Side-chain replacements in a minibinder against ribosomal protein mS25

The target is the small ribosomal subunit protein mS25 from Protostomia.

Target sequence: MPFMKGAAPIRRTIQYLEAGKIVLKDRIKIFSVHYNTLGENHRGTREFVFWHIPQIQFKNPDVQVLTLKNMTPTPFIRCFMSDGKDMLIDVDNRDKDRIHDHILQVLGKPKETLDMEAMAREKKDNPANFGYMCDKHCMCEILGQVPCPAVVPLPKSWRGKFKNEEL

Starting binder sequence: SYYMDEYAMMMLFNYLLEKGASVDSAQQITEYMYYNYEYYSVEEMIQAMLEELSEESVRFLRSLSPDELREIVREFIDYFQ

Predicted structure:
Amino acid sequence: MPFMKGAAPIRRTIQYLEAGKIVLKDRIKIFSVHYNTLGENHRGTREFVFWHIPQIQFKNPDVQVLTLKNMTPTPFIRCFMSDGKDMLIDVDNRDKDRIHDHILQVLGKPKETLDMEAMAREKKDNPANFGYMCDKHCMCEILGQVPCPAVVPLPKSWRGKFKNEEL
Amino acid sequence: SYYMDEYAMMMLFNYLLEKGASVDSAQQITEYMYYNYEYYSVEEMIQAMLEELSEESVRFLRSLSPDELREIVREFIDYFQ
């Protein structure tokens, strides 16, 4: 049996989670999906939740993502924004792909914004950019290395007094 | 049960990724097999996928040996028996 043998795999691979396209606008704080486990009019929403909610949560760690089951006759998505306003999106009888594209169009960051943020993140993630307000708290990219990179002497060209050119 | 269905879908999906499928193709194939396993034999499922799925998914399925493709489809269908 080519895929049912061995230890249980990671339920959602990093490759899958990173392939998610929906990066929500910063003002969105709560993203809730309401749907039923039965009913043909909820099928697209069930598929959207199965495939895309994990990707949305991975790409938007600061957003509270909720799924609420079997509470309403029709499915909908409700979002709460930082200014206290909310938005309700009717997804009744919609295919998962149409739901996904609509959410991306209405609530997602445009490509230009994502490109600008990626450039800003690249500057924050360079080896010399660590500590406060950075994802890295030290120069160590792999915690627990022996010897620790922080105690390894810098090359002469990087030391202030001996530096010829800064990179 | 829904939990057992999710397990089978993710196992197939991850296997297809390991075999070189794109994320979109692995998702399309897994989803098609899940919604149709009750209605098709192994050979009917294979033929239907080759006729109905995207060109990218069909290209991936054709890149597998016929015996490998049959075994994958058989294992998935048999899981639900």

All structures and binding effects described here are computational predictions, not experimental measurements.

The starting binder serves as the first template, the design against which a variant is compared. The first replacement is F13H, in helix 1, where the phenylalanine lies against target Y16 and W51. It is predicted to be detrimental to binding. The variant cannot be placed on the target with confidence, so its contacts are unknown. Histidine keeps a ring but is much more polar, which probably suits these two aromatic neighbours poorly.

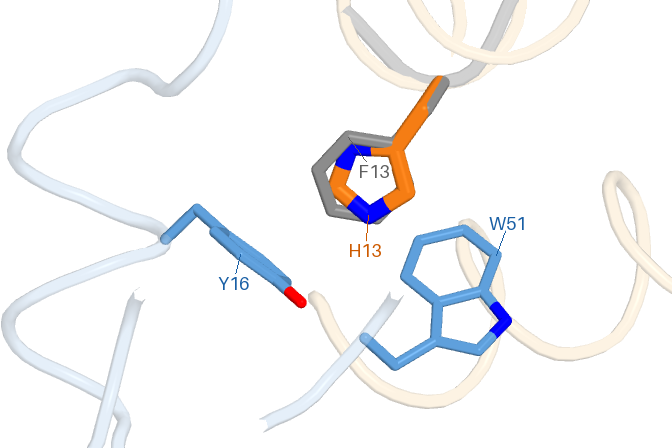
F13H laid onto the template's pose beside target Y16 and W51, with the old side chain gray, the new one orange and target residues blue. These views use one predicted model apiece and draw its polar contacts as dashes; the text follows the consensus of the predictions, so the two can differ.

M10F alters a helix 1 methionine that touches target R11, R12 and F50. This binder is a weaker predicted hit than the template. Again no reliable arrangement of the complex emerges. A flexible methionine can bend to fit among several side chains, and a rigid, wider ring may be unable to follow.

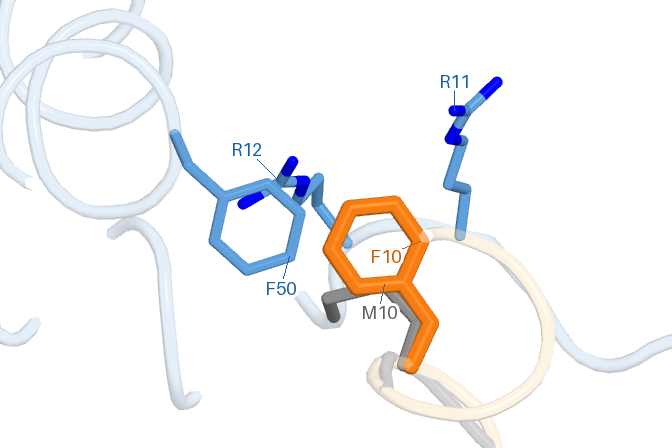
M10F laid onto the template's pose, with target R11, R12 and F50.

In helix 2, V23A replaces a valine that rests against target Y16 and A19. Under this variant, the modelled interaction is disfavoured. The binder's position becomes uncertain, but a plausible reason is that losing two methyl groups leaves too little nonpolar surface to reach this patch.

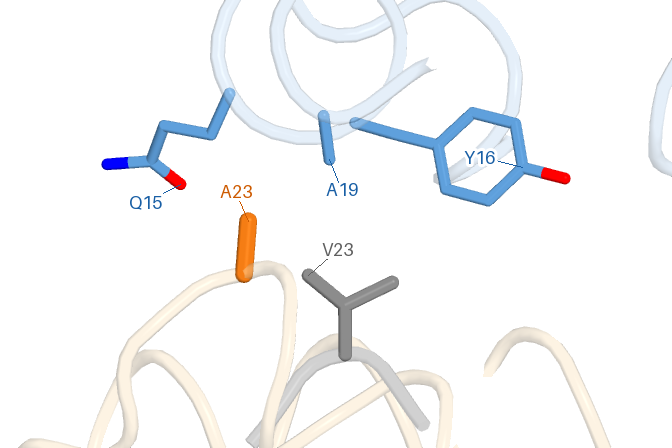
V23A with target Q15, Y16 and A19.

E71Y changes a helix 5 glutamate that only grazes target M1 and P2. With it in place, predicted binding is much stronger than for the template. The tyrosine meets target F3, and nearby contacts rearrange. Binder M11 leaves F3 and gains target G6 and I10, binder F76 takes up target M4 as binder Y7 releases it, and binder E75 loses its hydrogen bond to the F3 backbone. An aromatic ring is probably a better partner for the target's nonpolar N-terminus than a carboxylate. This variant becomes the template.

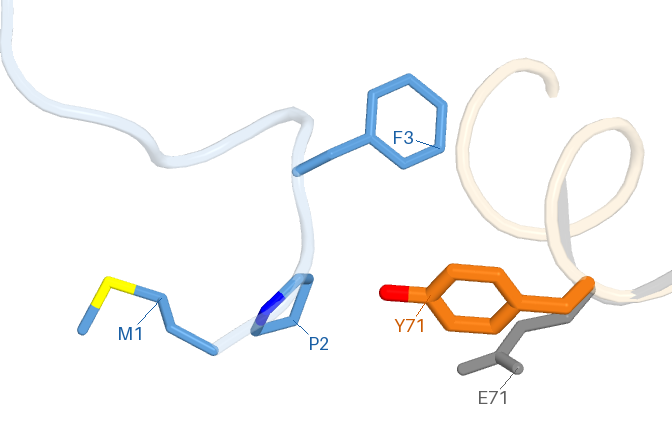
E71Y with target M1, P2 and F3, the old binder laid onto the new pose.

M11R replaces the helix 1 methionine that now lies along target M4, G6 and I10. Given this replacement, the model expects improved binding. Arginine keeps all three contacts and adds hydrogen bonds to the backbone of target G6 and A7, while binder Y71 gains one to the backbone of F3. The likely advantage is that arginine combines a hydrocarbon stem with donors for a loop's exposed carbonyls. M11R joins E71Y in the template.

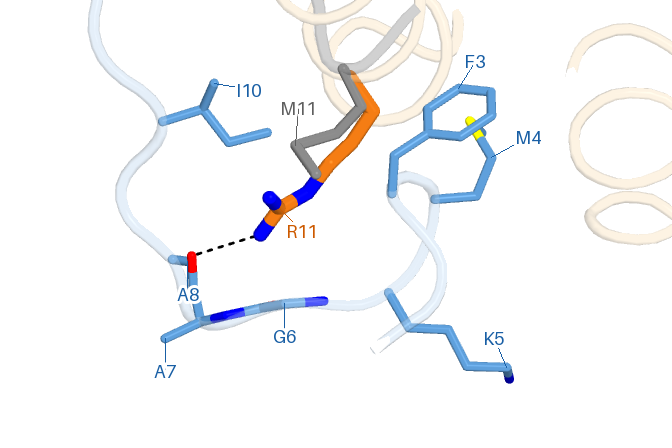
M11R beside target F3, M4, K5, G6, A7, A8 and I10.

One turn earlier in the helix, Y7D replaces a tyrosine that touches target I10 and hydrogen-bonds to the G6 backbone. It is likely to be detrimental to binding relative to the template. Aspartate contacts target A8 instead. Binder M10 trades target I10 for P9, and binder R11 trades its backbone bond to target A7 for one to K5 and no longer rests against G6. Binder Y2 gains a backbone hydrogen bond to target R46, but the short, charged aspartate seems a poor substitute for tyrosine's reach and surface.

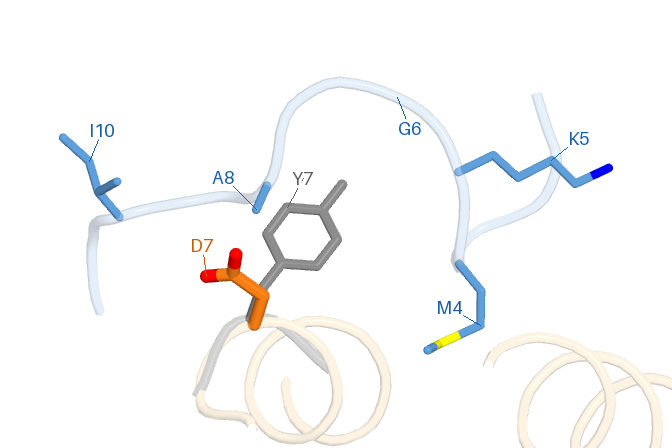
Y7D with target M4, K5, G6, A8 and I10.

I72E alters a helix 5 isoleucine in contact with target F3. This binder is a far weaker predicted hit than the template. The model finds no dependable placement for it. Putting a charge where a hydrocarbon met the phenyl ring is probably costly, and it may also disturb the packing of the binder's own helices.

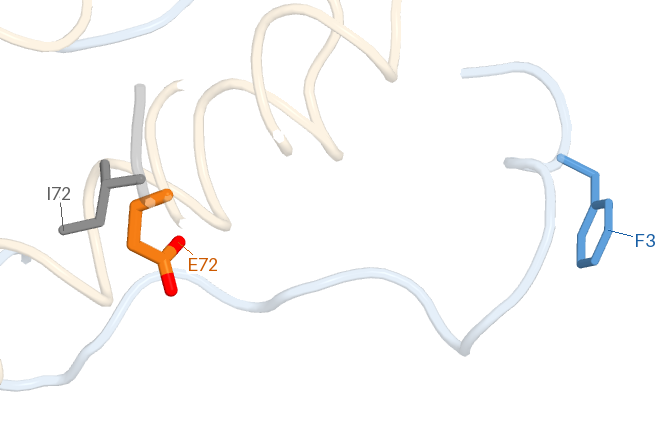
I72E with target F3.

E31D shortens a helix 2 glutamate that touches and hydrogen-bonds to target W51, forms a salt bridge with target K96, and sits near the like charge of target E47. Under this variant, the computed interaction is strongly disfavoured. Aspartate retains the W51 contacts and remains near E47, but the salt bridge disappears, as does a contact between binder M4 and E47. With one methylene fewer, the acid apparently cannot reach both W51 and K96.

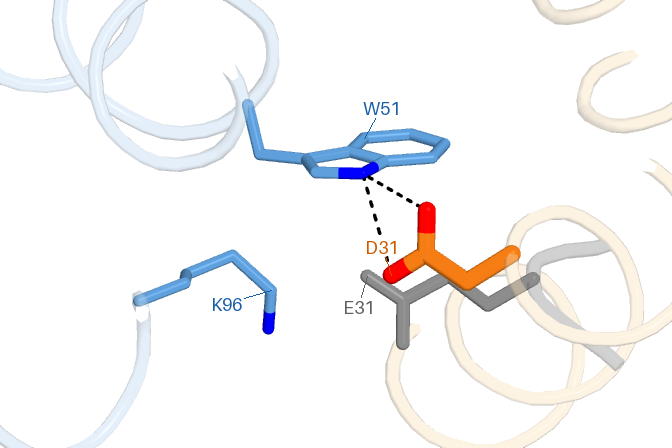
E31D with target W51 and K96.

E6M replaces a helix 1 glutamate that leans on target F50. With methionine in place, predicted binding is much weaker than for the template. The side chain still touches F50, but the binder shifts. Binder M4 loses target E47 and F50, and binder Y71 loses its hydrogen bond to the F3 backbone. New contacts link binder Y2 to target Y35 and T37, and binder R11 to the K5 backbone. The glutamate may help set the binder's orientation, although the contacts do not show how.

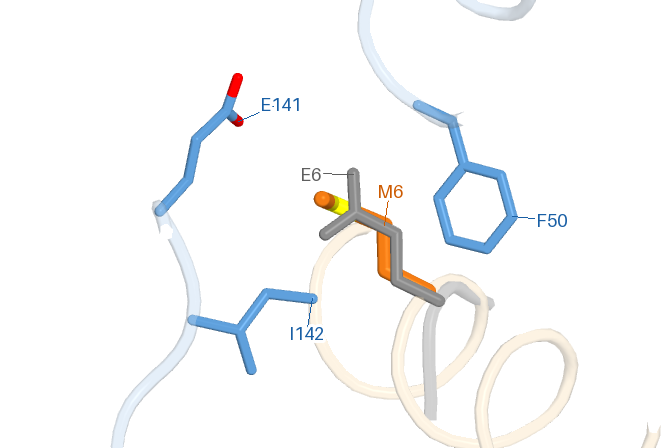
E6M with target F50, E141 and I142.

F13L returns to the phenylalanine that lies against target Y16 and W51. Given this replacement, the model expects improved binding. Leucine keeps both partners, while binder Y35 loses its packing against target E47 and binder Y71 its hydrogen bond to the F3 backbone. These changes do not explain the gain. Taken with the earlier histidine variant, the result suggests that nonpolar character and fit matter more here than a ring. F13L is carried into the template.

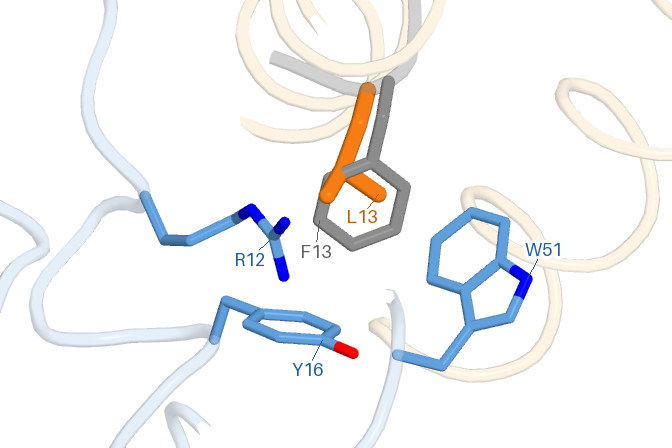
F13L with target R12, Y16 and W51.

Near the end of helix 5, Y79H replaces a tyrosine that touches target M4. It is predicted to be detrimental to binding. Histidine keeps the contact, but binder R11 no longer lies against target G6 and I10. Binder Y2, M4 and M10 gain contacts with target L38, R46 and P9, respectively. The smaller, more polar ring may support the target's methionine less well and let the adjoining loop move.

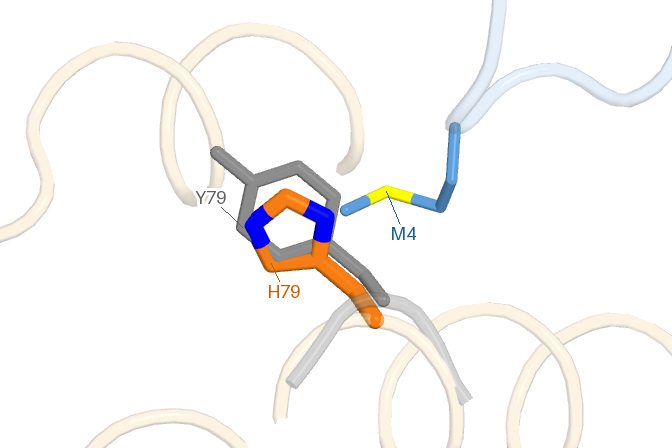
Y79H with target M4.

E31F revisits the glutamate that links target W51 and K96. This binder is a far weaker predicted hit than the template. The ring lies against target E47 and K96, with neither the salt bridge nor the W51 contacts. Binder Q27 gains target Y16, and binder Y7 loses target I10. Both aspartate and phenylalanine forfeit the bridge to K96, which points to a need for charge and length together.

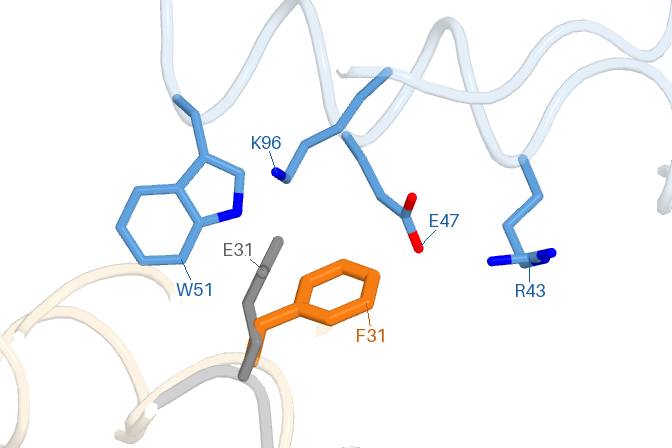
E31F with target R43, E47, W51 and K96.

Y15I changes a helix 1 tyrosine that rests against target F3. Under this variant, the modelled interaction is strongly disfavoured. Isoleucine makes no lasting contact with the target, the binder moves, and binder R11 loses its hold on target M4 and G6, including the G6 hydrogen bond. Hydrophobicity alone appears insufficient, since the longer aromatic side chain reaches F3 and may thereby position the loop for the arginine.

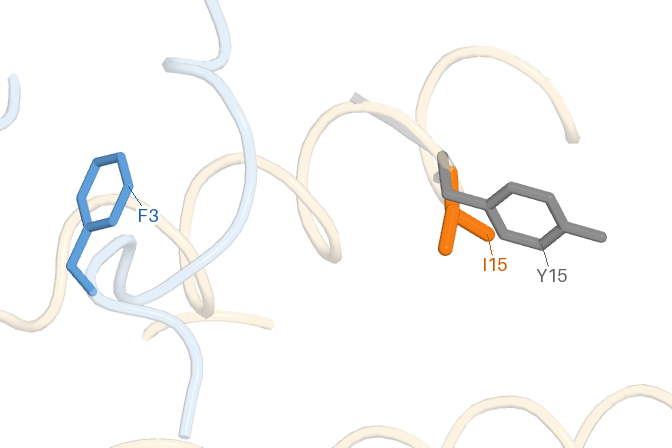
Y15I with target F3.

M9V replaces a helix 1 methionine touching target F50 and W51. With valine in place, predicted binding is weaker than for the template. Both contacts persist, so the cause is not evident from them. The shorter, branched side chain may cover the rings less fully, and valine is also less suited to a helix.

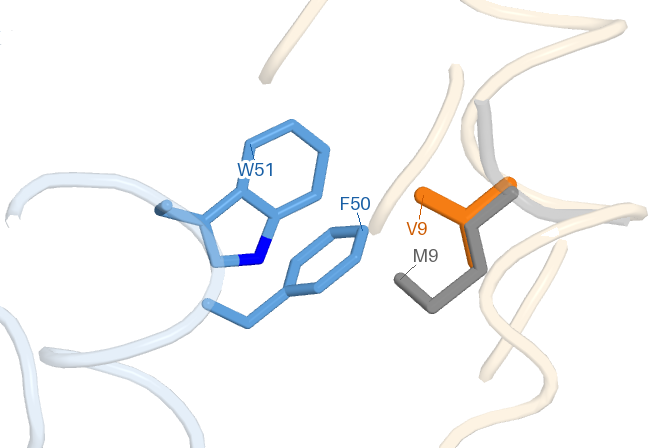
M9V with target F50 and W51.

E75L alters a helix 5 glutamate that borders target F3. Given this replacement, the model expects diminished binding. Leucine keeps F3 and adds target P2, so the contacts offer no explanation. A carboxylate may be better at a partly exposed position, or near the backbone it hydrogen-bonded to in the starting complex.

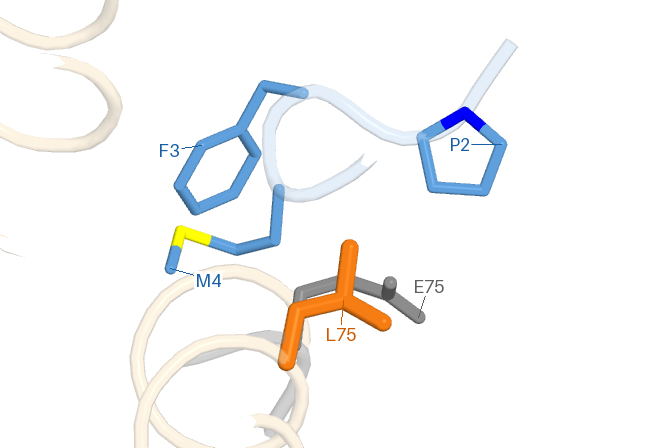
E75L with target P2, F3 and M4.

Y3I changes a tyrosine in the binder's N-terminal loop that has no persistent contact with the target. It is likely to be neutral for binding relative to the template. Isoleucine also stays clear, while binder S1 gains target L38 and binder Y7 loses target I10. The position probably contributes little to recognition, and the replacement is not kept.

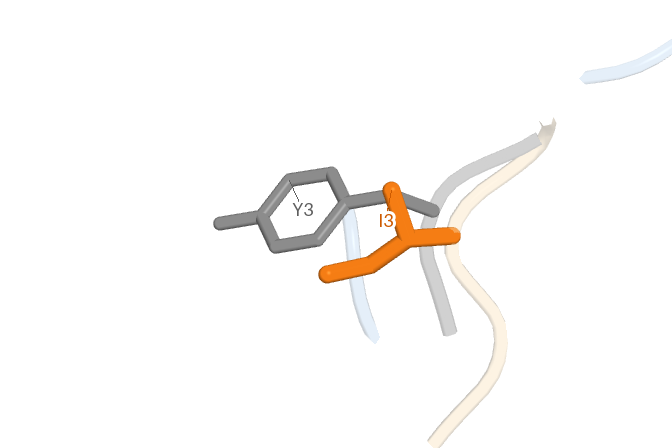
Y3I with the old binder laid onto the new pose and no target residue near enough to draw.

The best design overall is M11R/F13L/E71Y. Its complex is modelled with confidence, and its predicted binding is much stronger than that of the starting binder.

Final binder sequence: SYYMDEYAMMRLLNYLLEKGASVDSAQQITEYMYYNYEYYSVEEMIQAMLEELSEESVRFLRSLSPDELRYIVREFIDYFQ

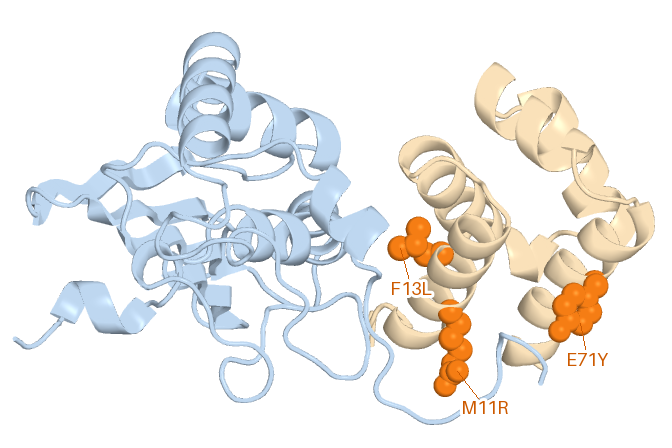
The whole final complex, with the target pale blue, the binder pale orange and the side chains that differ from the start as orange spheres.

The predictions favour a binder that engages both the target's N-terminal loop and the adjacent helical surface. In the loop, target F3 is surrounded by binder L12, Y15, Y71, I72 and E75, and target M4 by binder R11, F76 and Y79. Tyrosine is preferred at binder positions 15, 71 and 79, and a nonpolar side chain at 72. Arginine at 11 supplies hydrogen bonds to the backbone of target M4, K5 and G6, while tyrosine at 7 covers target A8 and I10.

On the helical surface, target Y16, A19, F50 and W51 favour nonpolar partners of suitable shape: flexible methionines at binder positions 9 and 10, leucine at 13 and valine at 23. Binder position 31 calls for an acid as long as glutamate, able to join target W51 and K96.

The predictions argue against shortening these side chains to the point of losing reach, putting a ring at position 10, or introducing polar groups at 13 and 72. They also caution against making every interface glutamate hydrophobic. That exchange is favoured at 71, where tyrosine gains a partner in target F3, but the replacements tried at 6, 31 and 75 all weaken predicted binding.